Shaping a nanobody against Haloferax UspA

Our starting design is a 113-residue nanobody, modelled with its CDR2 lying along a helix of the target, the universal stress protein UspA from Haloferax. Every structure and outcome here is a computer prediction, and none has been measured in the laboratory.

Target sequence: MYHTVLVPTDGSARSRAAARRAIDLAGVYGASIHALAVIDTADLGLWTASDVPVERVQASLRDDAEMAVEEVASLAADAGVPCETAVRIGVPYREILDATAEADADLVVMATHGRTGLEHAVLGSTTERVVRLSDVAVLTVRE

Starting nanobody: QVQLQESGGGLVQAGGSLRLSCAASGNIEDFRIMGWYRQAPGKEREFVAAIYRFGSTIYADSVKGRFTISRDNAKNTVYLQMNSLKPEDTAVYYCASELGTYWGQGTQVTVSS

Backbone model:
Amino acid sequence: MYHTVLVPTDGSARSRAAARRAIDLAGVYGASIHALAVIDTADLGLWTASDVPVERVQASLRDDAEMAVEEVASLAADAGVPCETAVRIGVPYREILDATAEADADLVVMATHGRTGLEHAVLGSTTERVVRLSDVAVLTVRE
Amino acid sequence: QVQLQESGGGLVQAGGSLRLSCAASGNIEDFRIMGWYRQAPGKEREFVAAIYRFGSTIYADSVKGRFTISRDNAKNTVYLQMNSLKPEDTAVYYCASELGTYWGQGTQVTVSS
């Protein structure tokens, strides 16, 4: 039986599919959703050669991350499932594990792969690390 | 791999407008960031504009208010609407994904006074 389901999203179709599955499960168990987007600090590094101020890059990345979690919240609301949202900055797998503990989540639902789909492994690197290191159950959703 | 193809460049007089298009071979929803860069002769390539998956945008100060980046996921295409063009905007414009992980071949924009 689950009470709080952590749902990482990067706004991709793959993460949206995982979010839909999580919302279905939460509806069955009377659980709530904690939607999380992580601004990857490696993505901030991509902008270092740019003449755009770092504060503007961070604000824009936060705006986009907020839209991603708001999408999950909208899907949850349509299904009558309570949802809270959060945006964090850091290393994705670490922030997912930390948020899981902080929210007292008892399930993590995430896609097998992240935003690009260009990886050749069975699981994306973030998902693989969350599965290996999680103290709670992890459900991986194939697209 | 991802292939990006720009179009819409050309010769235009100062004050005019052009719309650039960037068609992608892969699904642009899989990329967090799509954008445009430009390179004038003898200068380094510089950032112009980017758009995130959900539509948040960022612009270089030199083009802010004059250029608009947009995306059409159904057509798998990113656009750059360039208004109030100046001779200083003359450059080869490149489409890029993930801030330059993949590049197009470029399209020439020439703004005459």
């Amino acid at each position: 039986m689950y009470h709080t389901v952590l749902v990482p999203t990067d706004g991709s179709a793959r993460s949206r599919a995982a979010a839909r599955r999580a919302i279905d499960l939460a509806g069955v168990y009377g659980a709530s959703i904690h939607a999380l987007a992580v601004i990857d600090t490696a993505d901030l590094g991509l902008w270092t050669a740019s003449d755009v101020p770092v504060e503007r890059v961070q604000a824009s990345l936060r705006d986009d991350a907020e839209m991603a979690v708001e999408e999950v919240a909208s899907l949850a609301a349509d299904a009558g499932v309570p949802c809270e949202t959060a945006v964090r900055i850091g290393v994705p797998y670490r922030e997912i594990l930390d948020a899981t503990a902080e929210a007292d989540a008892d399930l993590v639902v995430m896609a097998t792969h992240g935003r690009t789909g260009l990886e050749h492994a069975v699981l994306g690197s973030t998902t693989e690390r969350v599965v290996r290191l999680s103290d709670v159950a992890v459900l991986t959703v194939r697209e | 791999q991802v292939q990006l193809q720009e179009s819409g460049g050309g010769l235009v007089q100062a004050g005019g407008s052009l719309r650039l298009s960037c068609a992608a071979s892969g699904n642009i929803e899989d990329f967090r960031i799509m954008g445009w860069y430009r390179q004038a002769p003898g200068k380094e390539r510089e950032f112009v504009a980017a758009i995130y998956r959900f539509g948040s945008t960022i612009y270089a100060d030199s083009v802010k208010g004059r250029f608009t980046i947009s995306r059409d996921n159904a057509k798998n295409t990113v656009y750059l609407q360039m208004n109030s063009l100046k001779p200083e905007d003359t450059a080869v414009y490149y489409c890029a994904s993930e801030l330059g992980t993949y590049w197009g071949q470029g399209t020439q924009v020439t703004v005459s006074s």

Numbering is sequential along each chain, not by an antibody scheme. The binder's F47, A50, I58 and L99 gather around target W47. Binder Y52 and F54 follow the target helix from S60 to E71, while binder R53 reaches the target loop from D10 to S12. Salt bridges join binder D30, R32 and D61 to target R14, D43 and R56, respectively. This design is our first reference, and a candidate replaces the reference only by ranking higher.

What happens if two arginines become tyrosines, in R32Y/R53Y? The candidate ranks lower. In the reference, binder R32 pairs with target D43, and binder R53 hydrogen bonds to the backbone of target D10. Losing either interaction might matter, but the candidate cannot be placed reliably, so its contacts are unknown.

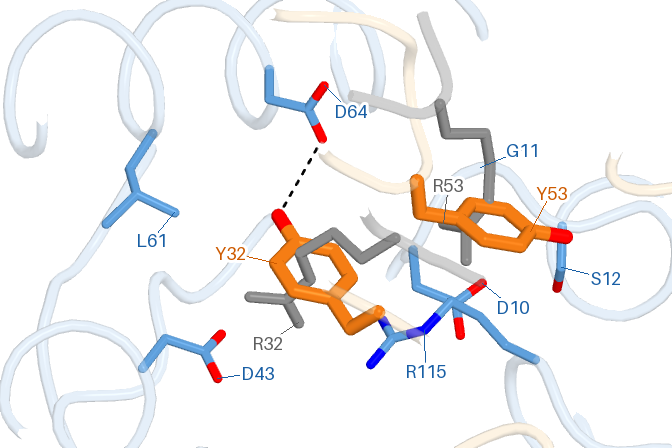
R32Y/R53Y, with old side chains in gray, new ones in orange and target residues, including D10, D43 and R115, in blue. Throughout, dashed lines are the polar contacts of just the one model drawn; some don't hold up in repeat predictions, and the text doesn't count them.

Can an aromatic ring move along CDR2, as in Y52D/S56F? This is predicted to diminish binding. Binder Y52 rests against target S60, L61 and D64, whereas binder S56 only grazes that helix. No dependable arrangement emerges, but aspartate at 52 plausibly gives up packing while bringing a negative charge toward target D64.

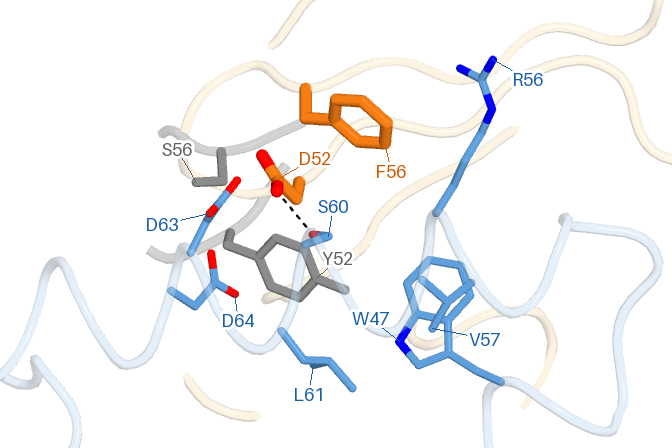
Y52D/S56F beside target W47, S60, L61, D63 and D64.

How do the smaller side chains of D30G/I58S fare? They are expected to hurt, and the binder's position becomes uncertain. Glycine cannot keep the salt bridge to target R14, and serine offers little to cover target W47, V52 and V57 as isoleucine does. Either loss could be responsible.

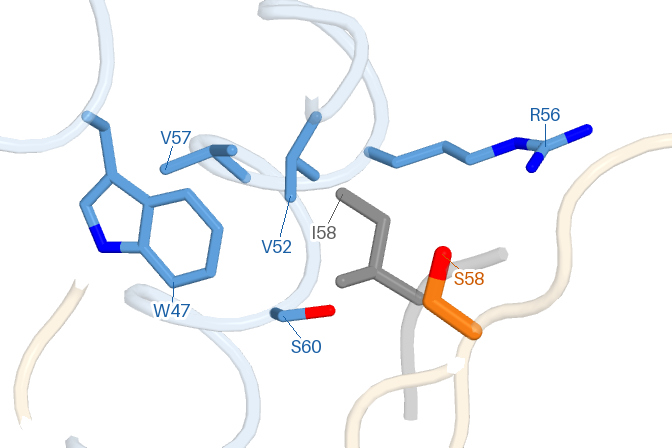
I58S among target W47, V52, R56, V57 and S60.

What if we relocate a negative charge, with D30N/S56D? We get what is expected to be a weaker binder. Asparagine removes the charge that pairs with target R14, and the new aspartate would lie near target D63 and D64. Repulsion is a reasonable guess, though we have no trustworthy structure to check it against.

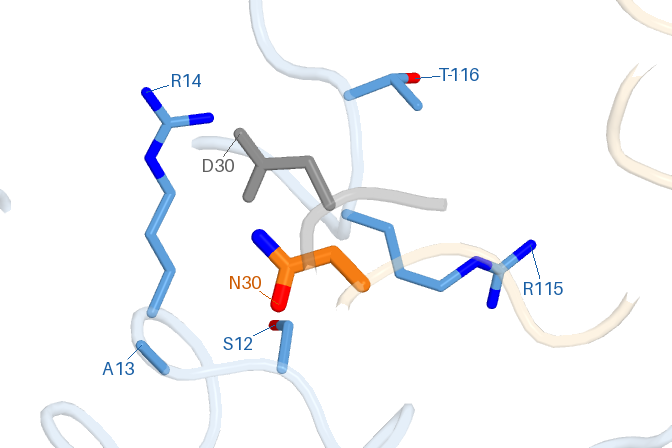
D30N near target S12, A13, R14, R115 and T116.

What would you expect of F54I/E98R? It ranks lower, with no settled placement. Binder F54 spreads over target G11, D64, M67, A68 and E71, a surface that isoleucine, branching close to its backbone, may fit awkwardly. Binder E98 lies near target R115, where another arginine could be repelled.

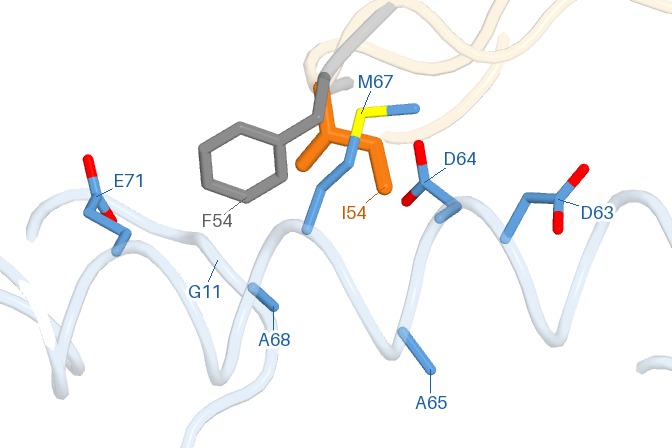
F54I, laid onto the reference's pose, with target G11, D64, M67, A68 and E71.

Does the more hydrophobic pair S56L/Y102F make a difference? It is predicted to weaken binding. Binder Y102 has no steady partner on the target, and binder S56 makes only glancing contact. Leucine may crowd the helix, but the candidate's geometry is uncertain and the old contacts explain little.

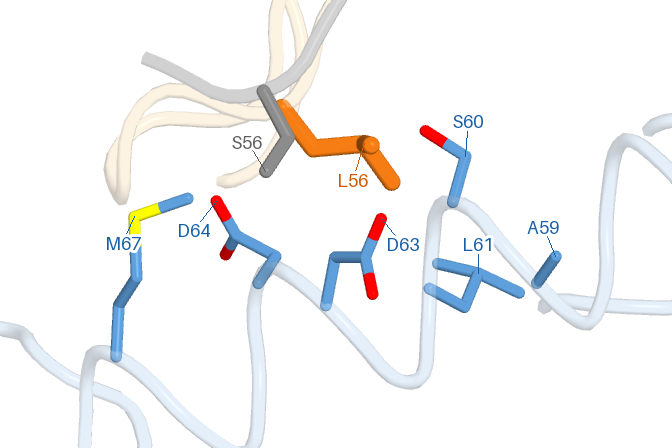
S56L, superimposed on the reference's pose, beside target S60, D63, D64 and M67.

Where does R32F/Y59W land? It ranks higher and becomes the reference, so both substitutions carry forward. Binder F32 gives up the salt bridge to target D43 and lies against target L61 and R115. It also removes a positive charge from beside that arginine, which may be the benefit. Binder W59 keeps the backbone hydrogen bond to target R56. Elsewhere, binder Y52 gains a hydrogen bond to target S60, binder A50 leaves target W47, and binder K64 no longer sits near the like charge of target R56. We cannot credit either substitution alone.

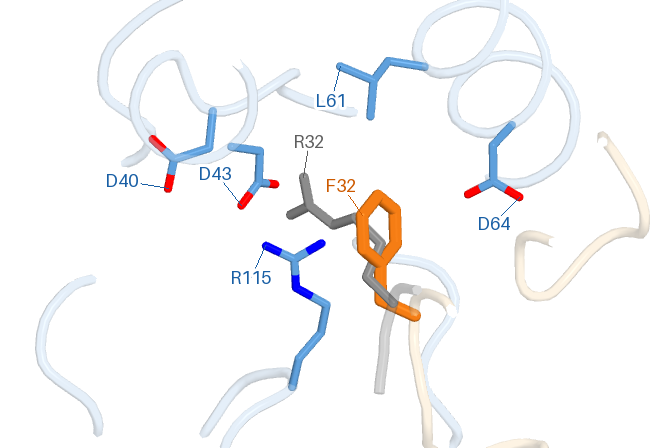
R32F with target D40, D43, L61, D64 and R115.

From here, what does D30H/Y52R do? It ranks far lower and yields no convincing complex. Binder D30 now only brushes the target, while binder Y52 both packs along the helix and bonds to target S60. That makes the lost ring the likelier cause, even though arginine could in principle pair with target D64.

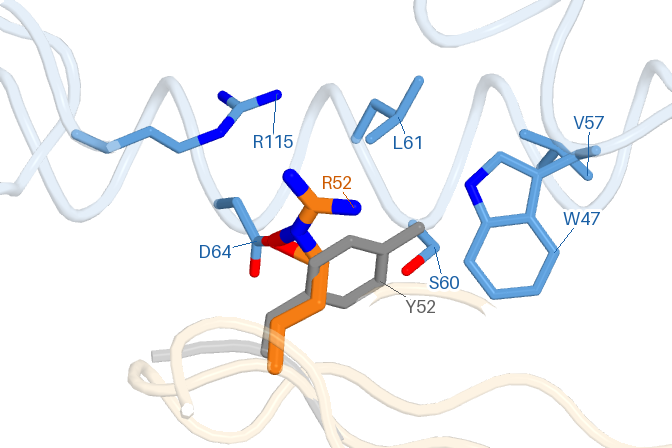
Y52R amid target W47, S60, L61, D64 and R115.

And Y52F/F54L? The ranking is about the same, so the reference stays. Binder F52 loses the hydrogen bond to target S60 but keeps the ring's packing, and binder L54 covers much the same surface as phenylalanine. Binder R53 trades a hydrogen bond to the backbone of target G11 for a salt bridge with target D10, while binder G55 and S56 gain backbone hydrogen bonds to target D64. Neither the hydroxyl at 52 nor the ring at 54 appears essential.

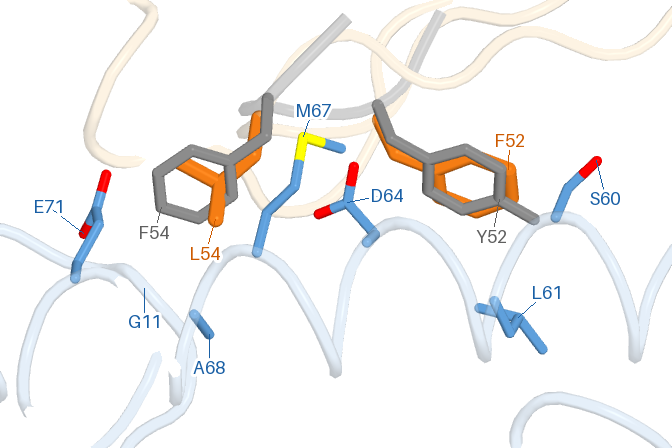
Y52F/F54L against target G11, S60, L61, D64, M67 and E71.

How does the target receive two glutamates, R53E/S56E? They are expected to hurt greatly. Binder R53 hydrogen bonds to the backbone of target D10 and G11, and glutamate lacks arginine's donor groups. Although the new contacts are unresolved, both acids would probably face the negative patch around target D63 and D64.

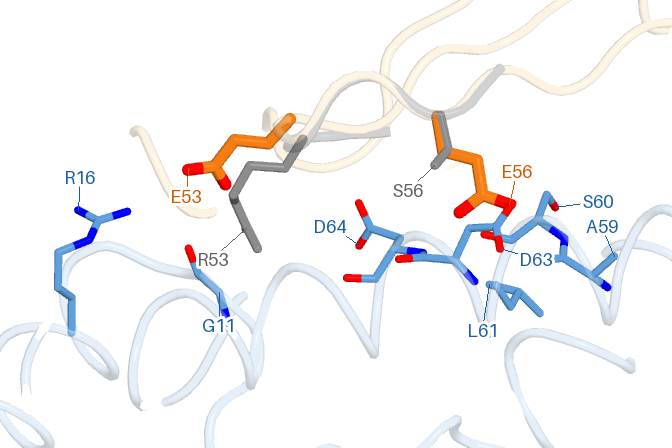
R53E/S56E, laid onto the reference's pose, near target G11, R16, D63 and D64.

What about R53N/L99E? This is expected to be a much weaker binder, and its placement is unreliable. Asparagine lacks arginine's reach and charge, while glutamate puts a charge where binder L99 covers the nonpolar target L46 and W47. Both could contribute.

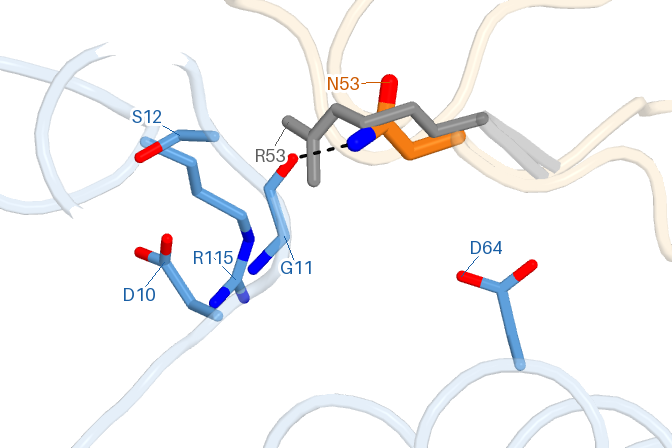
R53N with target D10, G11, S12, D64 and R115.

Can branched side chains stand in for two rings, in F32V/F54I? Predicted binding falls sharply, with no clear docking arrangement. Valine may be too short to reach target L61 and R115 as binder F32 does. Isoleucine at 54 has now appeared in two lower-ranked candidates, but never alone, so its share is uncertain.

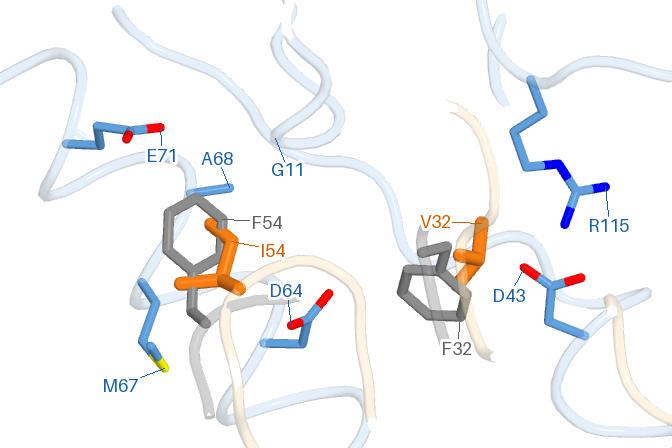
F32V/F54I with target G11, D43, D64, M67, E71 and R115.

What follows from S56A/L99K? The candidate ranks lower. Yet binder A56 meets target D64, and binder K99 stays against target L46 and W47 while adding a salt bridge to target D43. Target S60 gains a backbone hydrogen bond with binder T57 and loses its bond with binder Y52. These contacts do not readily explain the drop, though partly burying lysine may cost more than its salt bridge repays.

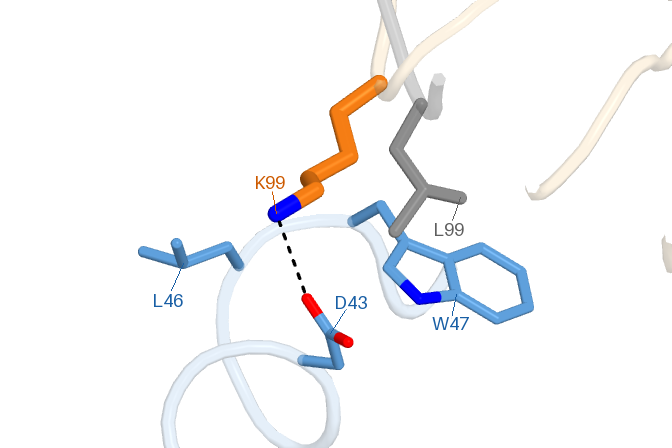
L99K beside target D43, L46 and W47.

Suppose Y52F returns with a different partner, as Y52F/I58L: what then? The pair is predicted to boost binding, and both substitutions enter the reference. Binder F52 again keeps its packing without the hydrogen bond. Binder L58 holds target W47, V57 and S60, exchanging target V52 for R56. Binder S56 settles against target S60, and binder E46 is no longer close to the like charge of target D51. Since Y52F earlier belonged to a neutral pair, leucine's shape may be what helps, but it is not tested alone.

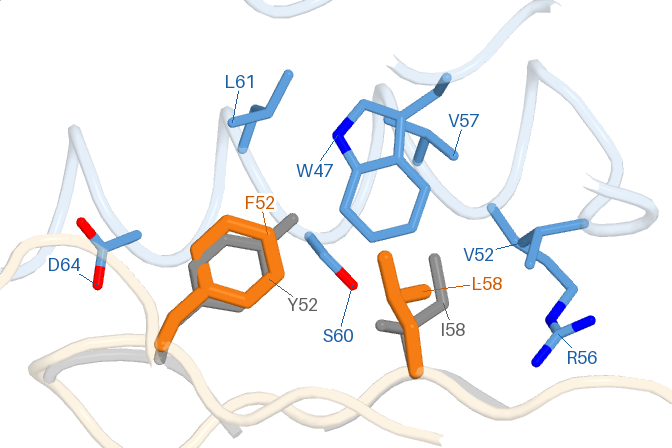
Y52F/I58L against target W47, V52, R56, V57, S60, L61 and D64.

What comes of shortening two side chains with E29D/F54A? This candidate ranks higher and takes over as the reference. Binder position 29 hardly meets the target before or after. Binder A54 keeps the backbone hydrogen bond to target D64 and sits against target D63, D64 and M67, giving up G11, A68 and E71. Around it, binder F32 shifts from target L61 to G11 and S12, binder F52 reaches target W47, and binder R53 releases target D10 and S12. Perhaps the smaller side chain lets the loops reseat, though E29D may contribute.

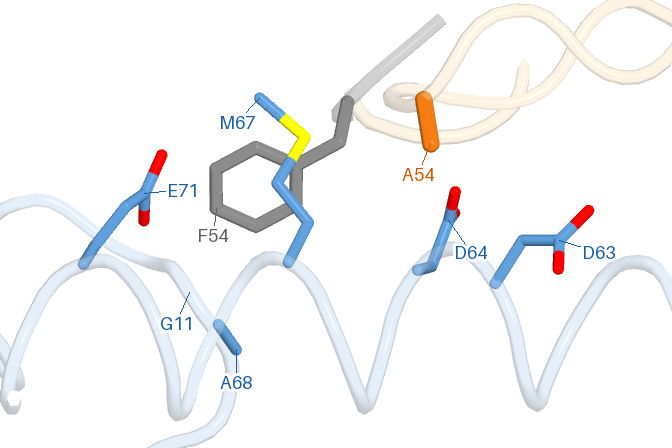
F54A with target G11, D63, D64, M67, A68 and E71.

That candidate is the best overall. It carries E29D/R32F/Y52F/F54A/I58L/Y59W, ranks far higher than the start and has a confidently predicted interface.

Final nanobody: QVQLQESGGGLVQAGGSLRLSCAASGNIDDFFIMGWYRQAPGKEREFVAAIFRAGSTLWADSVKGRFTISRDNAKNTVYLQMNSLKPEDTAVYYCASELGTYWGQGTQVTVSS

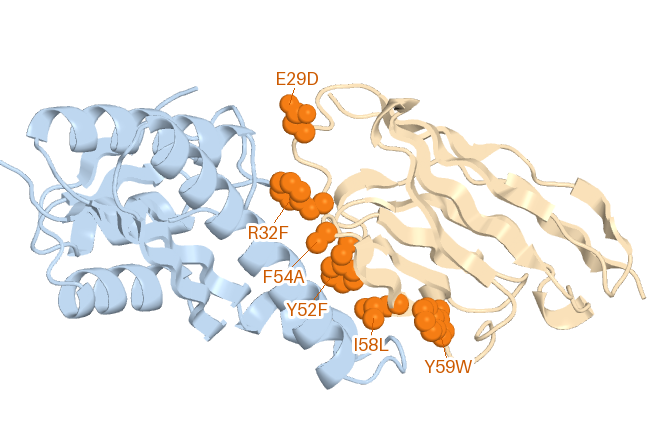
The whole final complex, with the target in pale blue, the binder in pale orange and side chains that differ from the start as orange spheres.

So what does this target want from a binder? The predictions favor hydrophobic cover for target W47, supplied in the final design by binder F47, A50, F52, L58 and L99. They favor an aromatic ring at binder position 52 along the helix, and phenylalanine at 32 against target G11, S12 and R115. At binder position 54, alanine is enough, and the backbone hydrogen bond to target D64 persists with phenylalanine, leucine or alanine.

Around that core, the predictions favor matched polar partners. Binder R53 ends up paired with target E71, despite the nearby target R16, binder S56 hydrogen bonds to target D63, and binder E98 pairs with target R115. They disfavor charges at binder positions 52 and 99, valine at 32, isoleucine at 54, serine at 58, arginine at 98, and every tested replacement of binder D30, R53 or S56. Because all substitutions come in pairs, each of these preferences remains an inference about the individual position.